Designing a nanobody against a DUF960 family protein

How does a binder hold a surface that is both acidic and oily? This site on a DUF960 family protein from Mammaliicoccus sets carboxylates beside tyrosine rings and aliphatic side chains. Covering the nonpolar parts is favorable, but a carboxylate that gives up its water needs a polar partner in return.

Target sequence: MDKYITRRVHNELPLNIQMTLWKMIEMRENDTDNKMPKDYFNIFNLDQKGYTLYVKHKQERPPYEKTWIIPNNISNIPSKVYVIREDDIDCFYFVMLLPNEY

Starting nanobody (VHH): ELQLVESGGGLVQAGGSLTVSCAASGFTFSVRSMGWSRQAPGKERELVAYISMKGNTRYEDTVKGRFTISRDNAKNTLYLQMNSLKPEDTAMYYCARGFRAPGGPPYWGQGTQVTVSG

All structures and binding outcomes here are computed predictions, not assay results. Numbering is sequential along each chain, with no antibody scheme, and residues are the binder's unless marked as the target's. Each candidate is made from the parent, the best design so far, and its mutations carry forward only if it becomes the new parent.

1. Compared with the parent, does R32L/S52E/R100F improve binding? Result: No, predicted binding declines sharply. In CDR1, Arg32 gives up its salt bridge to target Glu86. In CDR2, an acid replaces Ser52, a hydrogen-bond partner of target Asp88. The candidate cannot be placed reliably, so repulsion between the acids is only an inference.

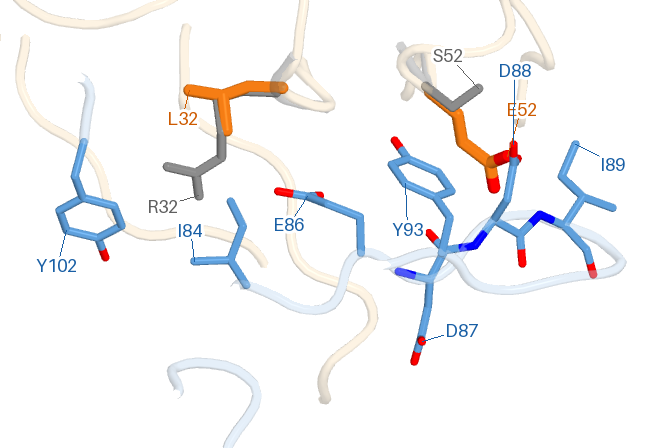
R32L/S52E on the parent's pose near target Ile84, Glu86 and Asp88, with old side chains gray, new ones orange and target residues blue. Only one of the repeated predictions is pictured each time, with dashes for its possible hydrogen bonds; only those that persist from model to model count as bonds in the text.

2. Tighter or looser binding after R32V/R97E? Result: Much looser, by prediction. The parent's Arg32 pairs with target Glu86, and Arg97 hydrogen-bonds to the backbone of target Tyr102. No dependable complex emerges, perhaps because the more negative binder suits this acidic site poorly.

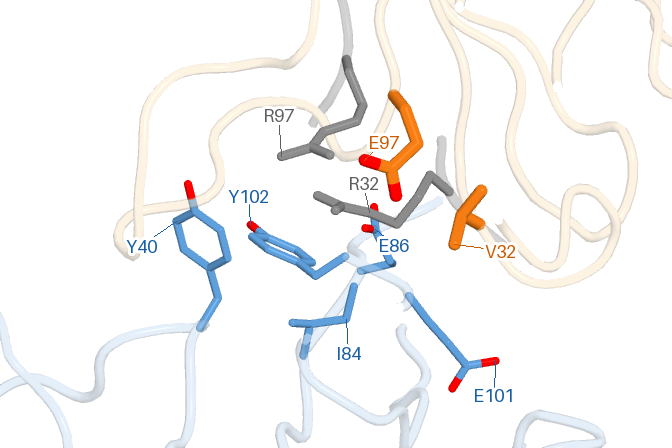
R32V/R97E near target Ile84, Glu86 and Tyr102.

3. Is binding lost with V31L/S52H/R100Y? Result: Yes, modelled binding declines. In the parent, Val31 rests against target Val95 and Ser52 bonds to target Asp88. Larger side chains may crowd these spots, though the candidate's placement is uncertain.

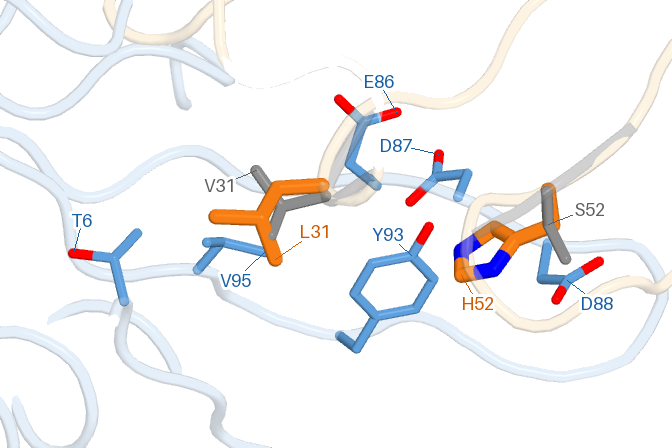
V31L/S52H on the parent's pose, near target Thr6, Asp88 and Val95.

4. Could K54D/N56S/A101S cost the binder some grip? Result: Yes, the predicted grip loosens greatly. Lys54 forms a salt bridge with target Asp2 in the parent, and Asn56 hydrogen-bonds to target Asp88. Reversing one charge and shortening the other side chain plausibly spoils both links, but no trustworthy structure confirms this.

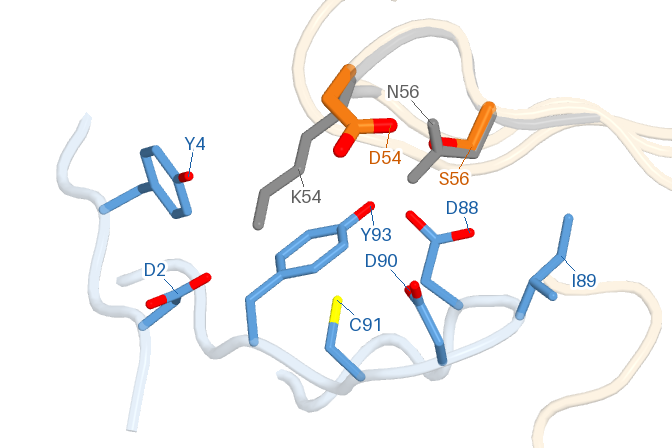
K54D/N56S on the parent's pose, near target Asp2, Tyr4 and Asp88.

5. Which describes T28R/M53I/T57F: a stronger binder than the parent, or a weaker one? Result: A far weaker one, as computed. The parent's Met53 lies against target Tyr4 and Tyr93, while Thr28 bonds backbone to backbone with target Glu101. Isoleucine branches near the backbone and may fit the rings badly, but the geometry is unresolved and any of these mutations could be responsible.

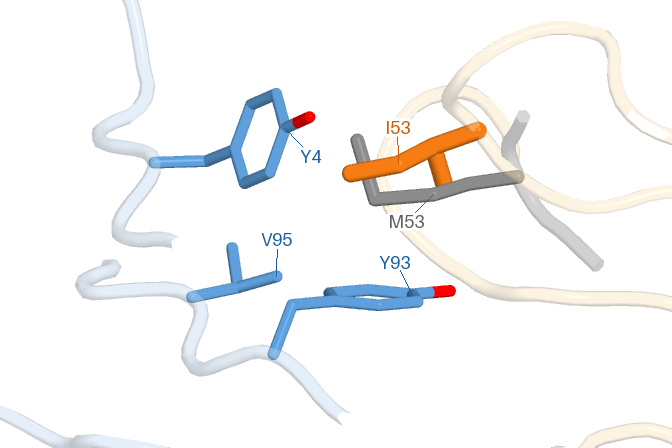
M53I near target Tyr4, Tyr93 and Val95.

6. Would F27R/T28I/S52G bind any differently from the parent? Result: Yes, more weakly in the prediction. Glycine lacks the hydroxyl that Ser52 offers target Asp88. Thr28 holds target Glu101 through its backbone, which isoleucine could also do, but the modelled complex is too uncertain to tell.

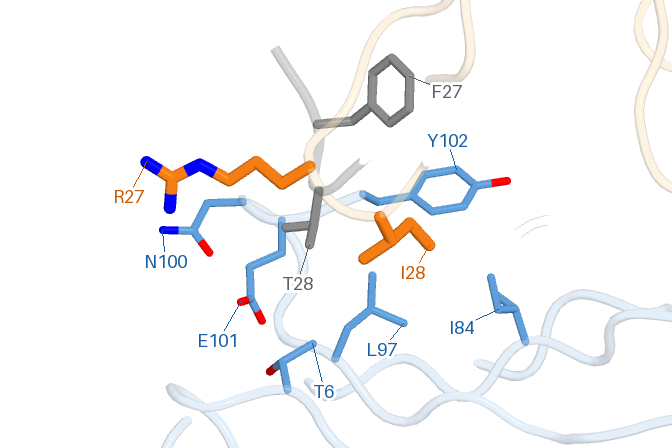
F27R/T28I near target Asn100, Glu101 and Tyr102.

7. Compared with the parent, does R32I/T57D/A101S improve binding? Result: Yes, predicted binding improves, and this becomes the parent. Ile32 trades the salt bridge with target Glu86 for packing against target Tyr102. The binder shifts: Phe27 also meets that ring, Tyr50 hydrogen-bonds to target Glu86, and Met53 reaches target Val95. These gains may repay the lost bridge, while Asp57 and Ser101 only graze the target.

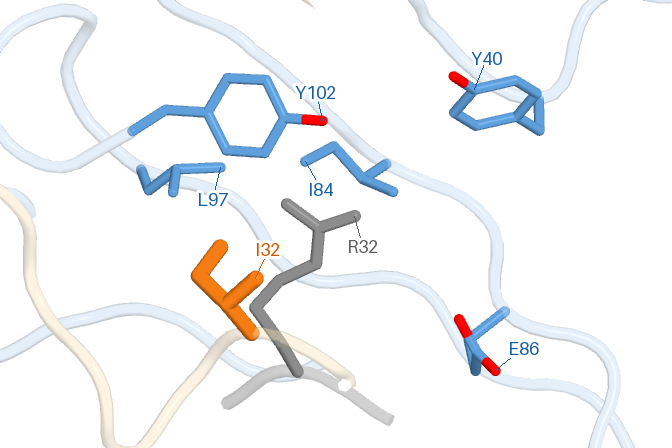
R32I near target Ile84, Glu86 and Tyr102.

8. Tighter or looser after F99V/R100G/P102Y? Result: Looser, as modelled. In CDR3, Val99 loses steady contact and Gly100 forfeits arginine's salt bridges to target Asp39 and Glu60. Pro102 had nestled among target Phe41, Ile43, Tyr82 and Tyr102. In a shifted pose, its replacement meets target Tyr40, Arg85 and Asp87, apparently too little compensation.

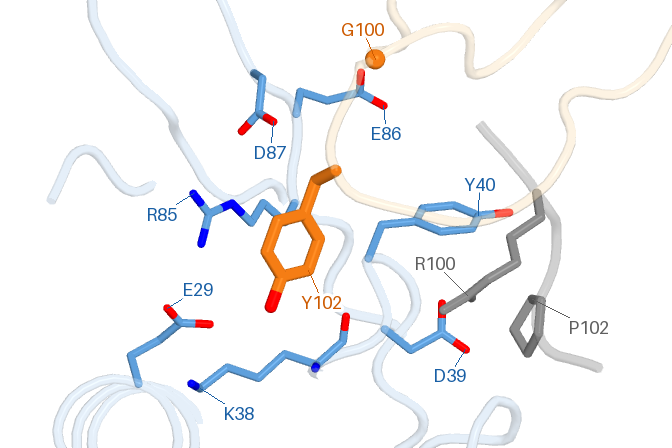
R100G/P102Y near target Tyr40, Arg85 and Asp87, with the parent laid onto the candidate's pose.

9. Is binding lost with S33K/M53Y/P102L? Result: Yes, predicted binding falls steeply. The parent's Ser33 hydrogen-bonds to target Glu86, while Met53 and Pro102 occupy aromatic patches. Each replacement is bulkier, which suggests crowding, although no reliable arrangement is found.

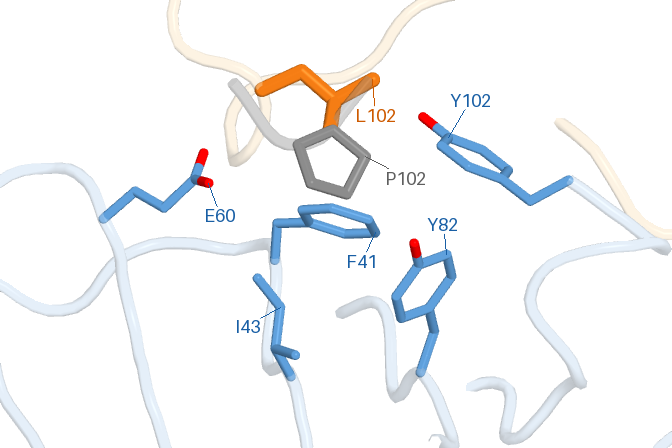
P102L on the parent's pose, near target Phe41, Ile43 and Tyr82.

10. Could S33R/Y50S/R100F cost some grip? Result: Yes, the computed grip loosens. Arg33 gains salt bridges to target Glu86 and Asp88, but Ser50 drops tyrosine's bond to target Glu86, and Phe100 abandons target Asp39 and Glu60. Arg97 and Pro102 lose contacts too, so the new ion pairs seem to be outweighed.

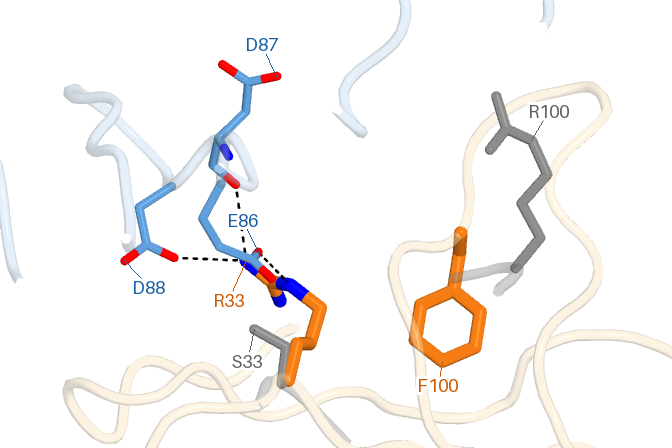
S33R/R100F with target Glu86, Asp87 and Asp88, the parent laid onto the candidate's pose.

11. Is K54Y/R97Y a stronger binder or a weaker one? Result: A much weaker one, by prediction. Tyrosine cannot reproduce the salt bridge from Lys54 to target Asp2, and may miss the bond from Arg97 to the backbone of target Tyr102. Where the new rings sit is unclear.

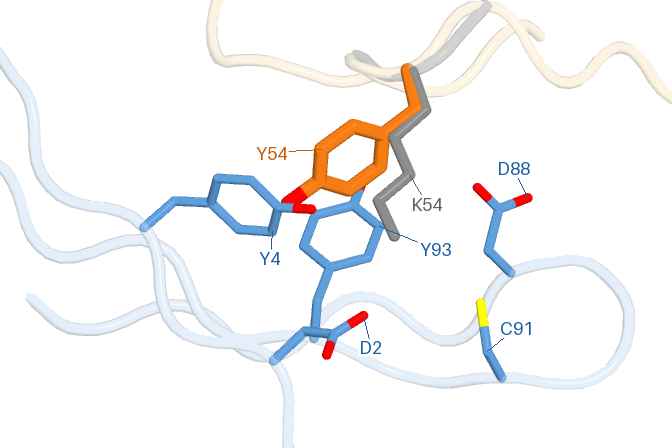
K54Y on the parent's pose, near target Asp2, Tyr4 and Tyr93.

12. Would M53S/K54G bind any differently? Result: Yes, far more weakly in the model. Met53 and Lys54 cover target Tyr4 and Tyr93 in the parent, and the lysine pairs with target Asp2. Such small replacements probably leave this patch bare, and no convincing pose is found.

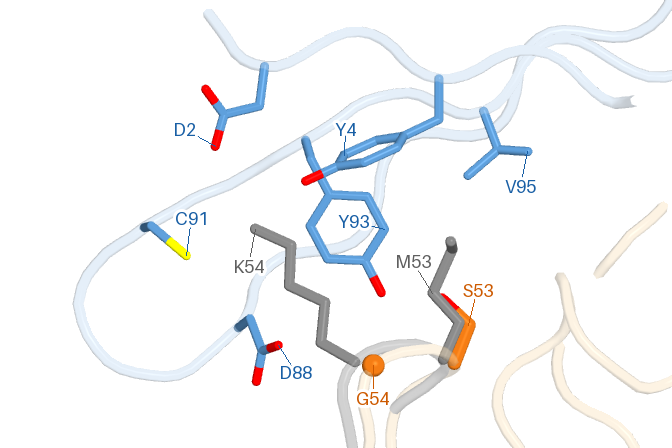
M53S/K54G on the parent's pose, near target Asp2, Tyr4 and Tyr93.

13. Compared with the parent, does I32R/F99V improve binding? Result: Yes, predicted binding improves greatly, making this the parent. Arg32 regains target Ile84 and the salt bridge to target Glu86, while Val99 releases target Tyr40 and Tyr102. As the binder shifts, Tyr50 lets go of target Glu86, the Ser33 backbone bonds to it, and Arg100 pairs backbones with target Asp87. The restored bridge is an appealing explanation, but neither mutation is tested alone.

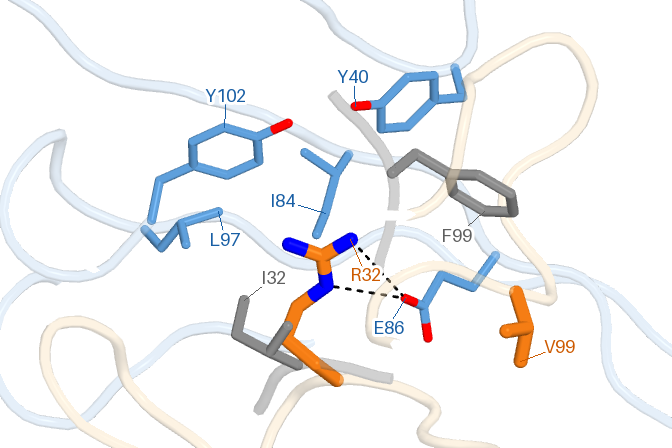
I32R/F99V near target Tyr40, Ile84, Glu86 and Tyr102.

14. Tighter or looser after G26L/Y50N/D57Y? Result: Far looser, as computed. The parent's Gly26 only skims target Asn100 and Tyr102, and Tyr50 and Asp57 merely brush target Ile89. These contacts do not explain the loss, and the candidate has no dependable placement.

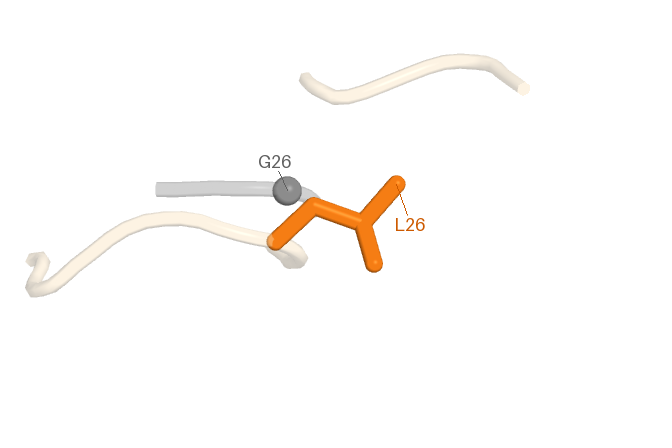
G26L, with no target residue near enough to draw.

15. Is binding lost with F27V/R32Y? Result: Yes, expected binding drops sharply. The Phe27 ring that lay against target Tyr102 is gone, as is the Arg32 charge facing target Glu86. Either loss could matter, and the new contacts cannot be assigned.

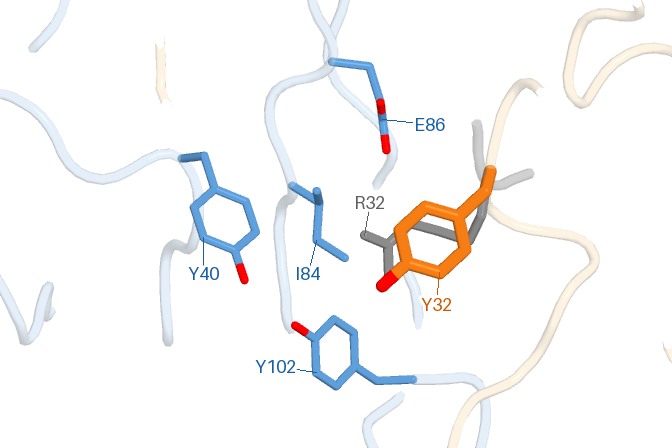
R32Y near target Ile84, Glu86 and Tyr102.

16. Could M53L/R58H/P105R cost some grip? Result: No, the predicted grip tightens, and this becomes the parent. Leu53 keeps methionine's packing against target Tyr4 and Tyr93, and its backbone adds a hydrogen bond to the latter. That may be the benefit, since His58 largely withdraws from target Ile89 and Arg105 sits near the like-charged target Arg61, but the effects are not separated.

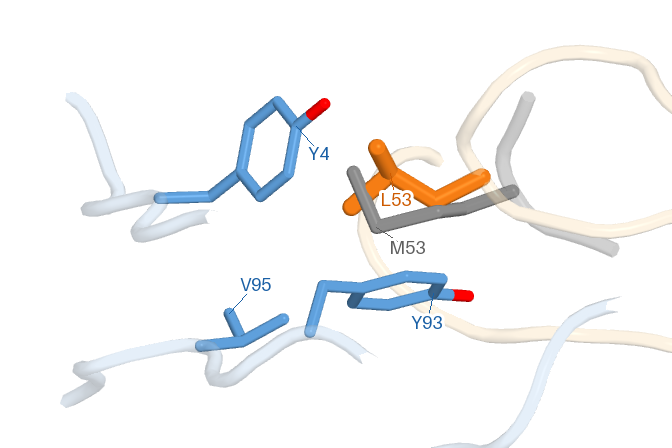
M53L near target Tyr4, Tyr93 and Val95.

17. Is V31L/R32K/S101R a stronger binder or a weaker one? Result: A far weaker one, as modelled. The binder docks differently. Leu31 leaves target Thr6 and Val95, Lys32 pairs with target Asp88 instead of target Glu86, and position 101 moves from target Tyr40 to target Tyr4 and Tyr93. Keeping a positive charge at position 32 does not guarantee the same interface.

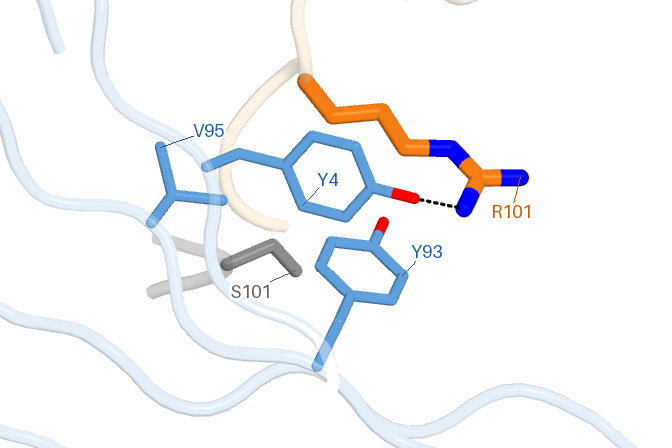
S101R near target Tyr4, Tyr93 and Val95, with the parent laid onto the candidate's pose.

18. Would T28A/K54F/G104I bind any differently? Result: Yes, much more weakly by prediction. Ala28 keeps the backbone bond to target Glu101 but loses the side-chain one. Phe54 meets target Tyr4 and Tyr93 but cannot pair with target Asp2, and Leu53 and Asn56 shed contacts. New links from Ile104 to target Tyr40 and from Ser101 to target Arg85 and Asp87 apparently fall short of compensating.

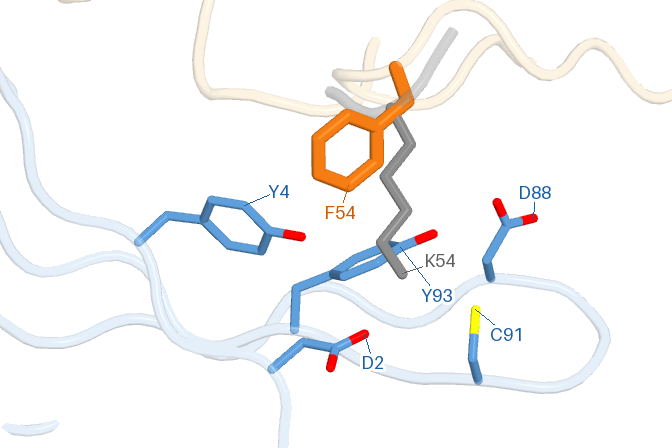
K54F near target Asp2, Tyr4 and Tyr93.

The best design overall is candidate 16, which differs from the start by M53L/T57D/R58H/F99V/A101S/P105R. It is predicted to bind far better than the start, with a confidently modelled interface.

Final sequence: ELQLVESGGGLVQAGGSLTVSCAASGFTFSVRSMGWSRQAPGKERELVAYISLKGNDHYEDTVKGRFTISRDNAKNTLYLQMNSLKPEDTAMYYCARGVRSPGGRPYWGQGTQVTVSG

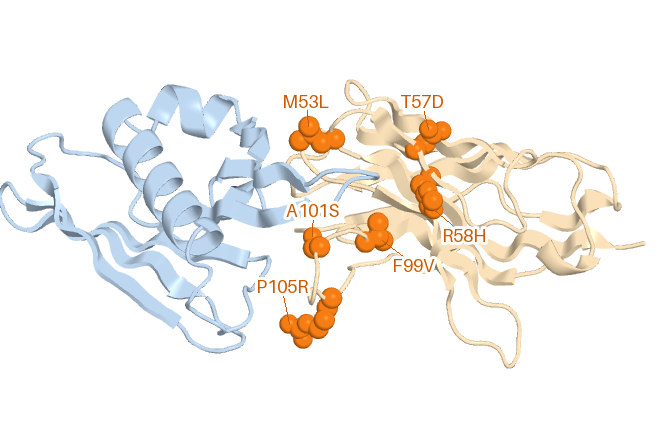
The final complex, with the target pale blue, the binder pale orange and side chains that differ from the start as orange spheres.

What does this target want from a binder? The predictions favor positive charges and hydrogen-bond donors facing its acids: Arg32 and Ser33 at target Glu86, Lys54 at target Asp2, small polar Ser52 and Asn56 at target Asp88, and Thr28 at target Glu101. They favor moderately sized aliphatic groups on its nonpolar patch, with Val31 on target Thr6 and Val95, and Leu53 on target Tyr4 and Tyr93. In CDR3, Arg97 and Arg100 hold the backbone of target Tyr102 and Asp87, respectively.

The predictions disfavor candidates that replace Ser52, Lys54, Arg97 or Arg100, or enlarge Val31 or Ser33. Position 32 accepts isoleucine in a shifted pose, although the best designs carry arginine. Because mutations always come in groups here, each of these preferences remains an inference.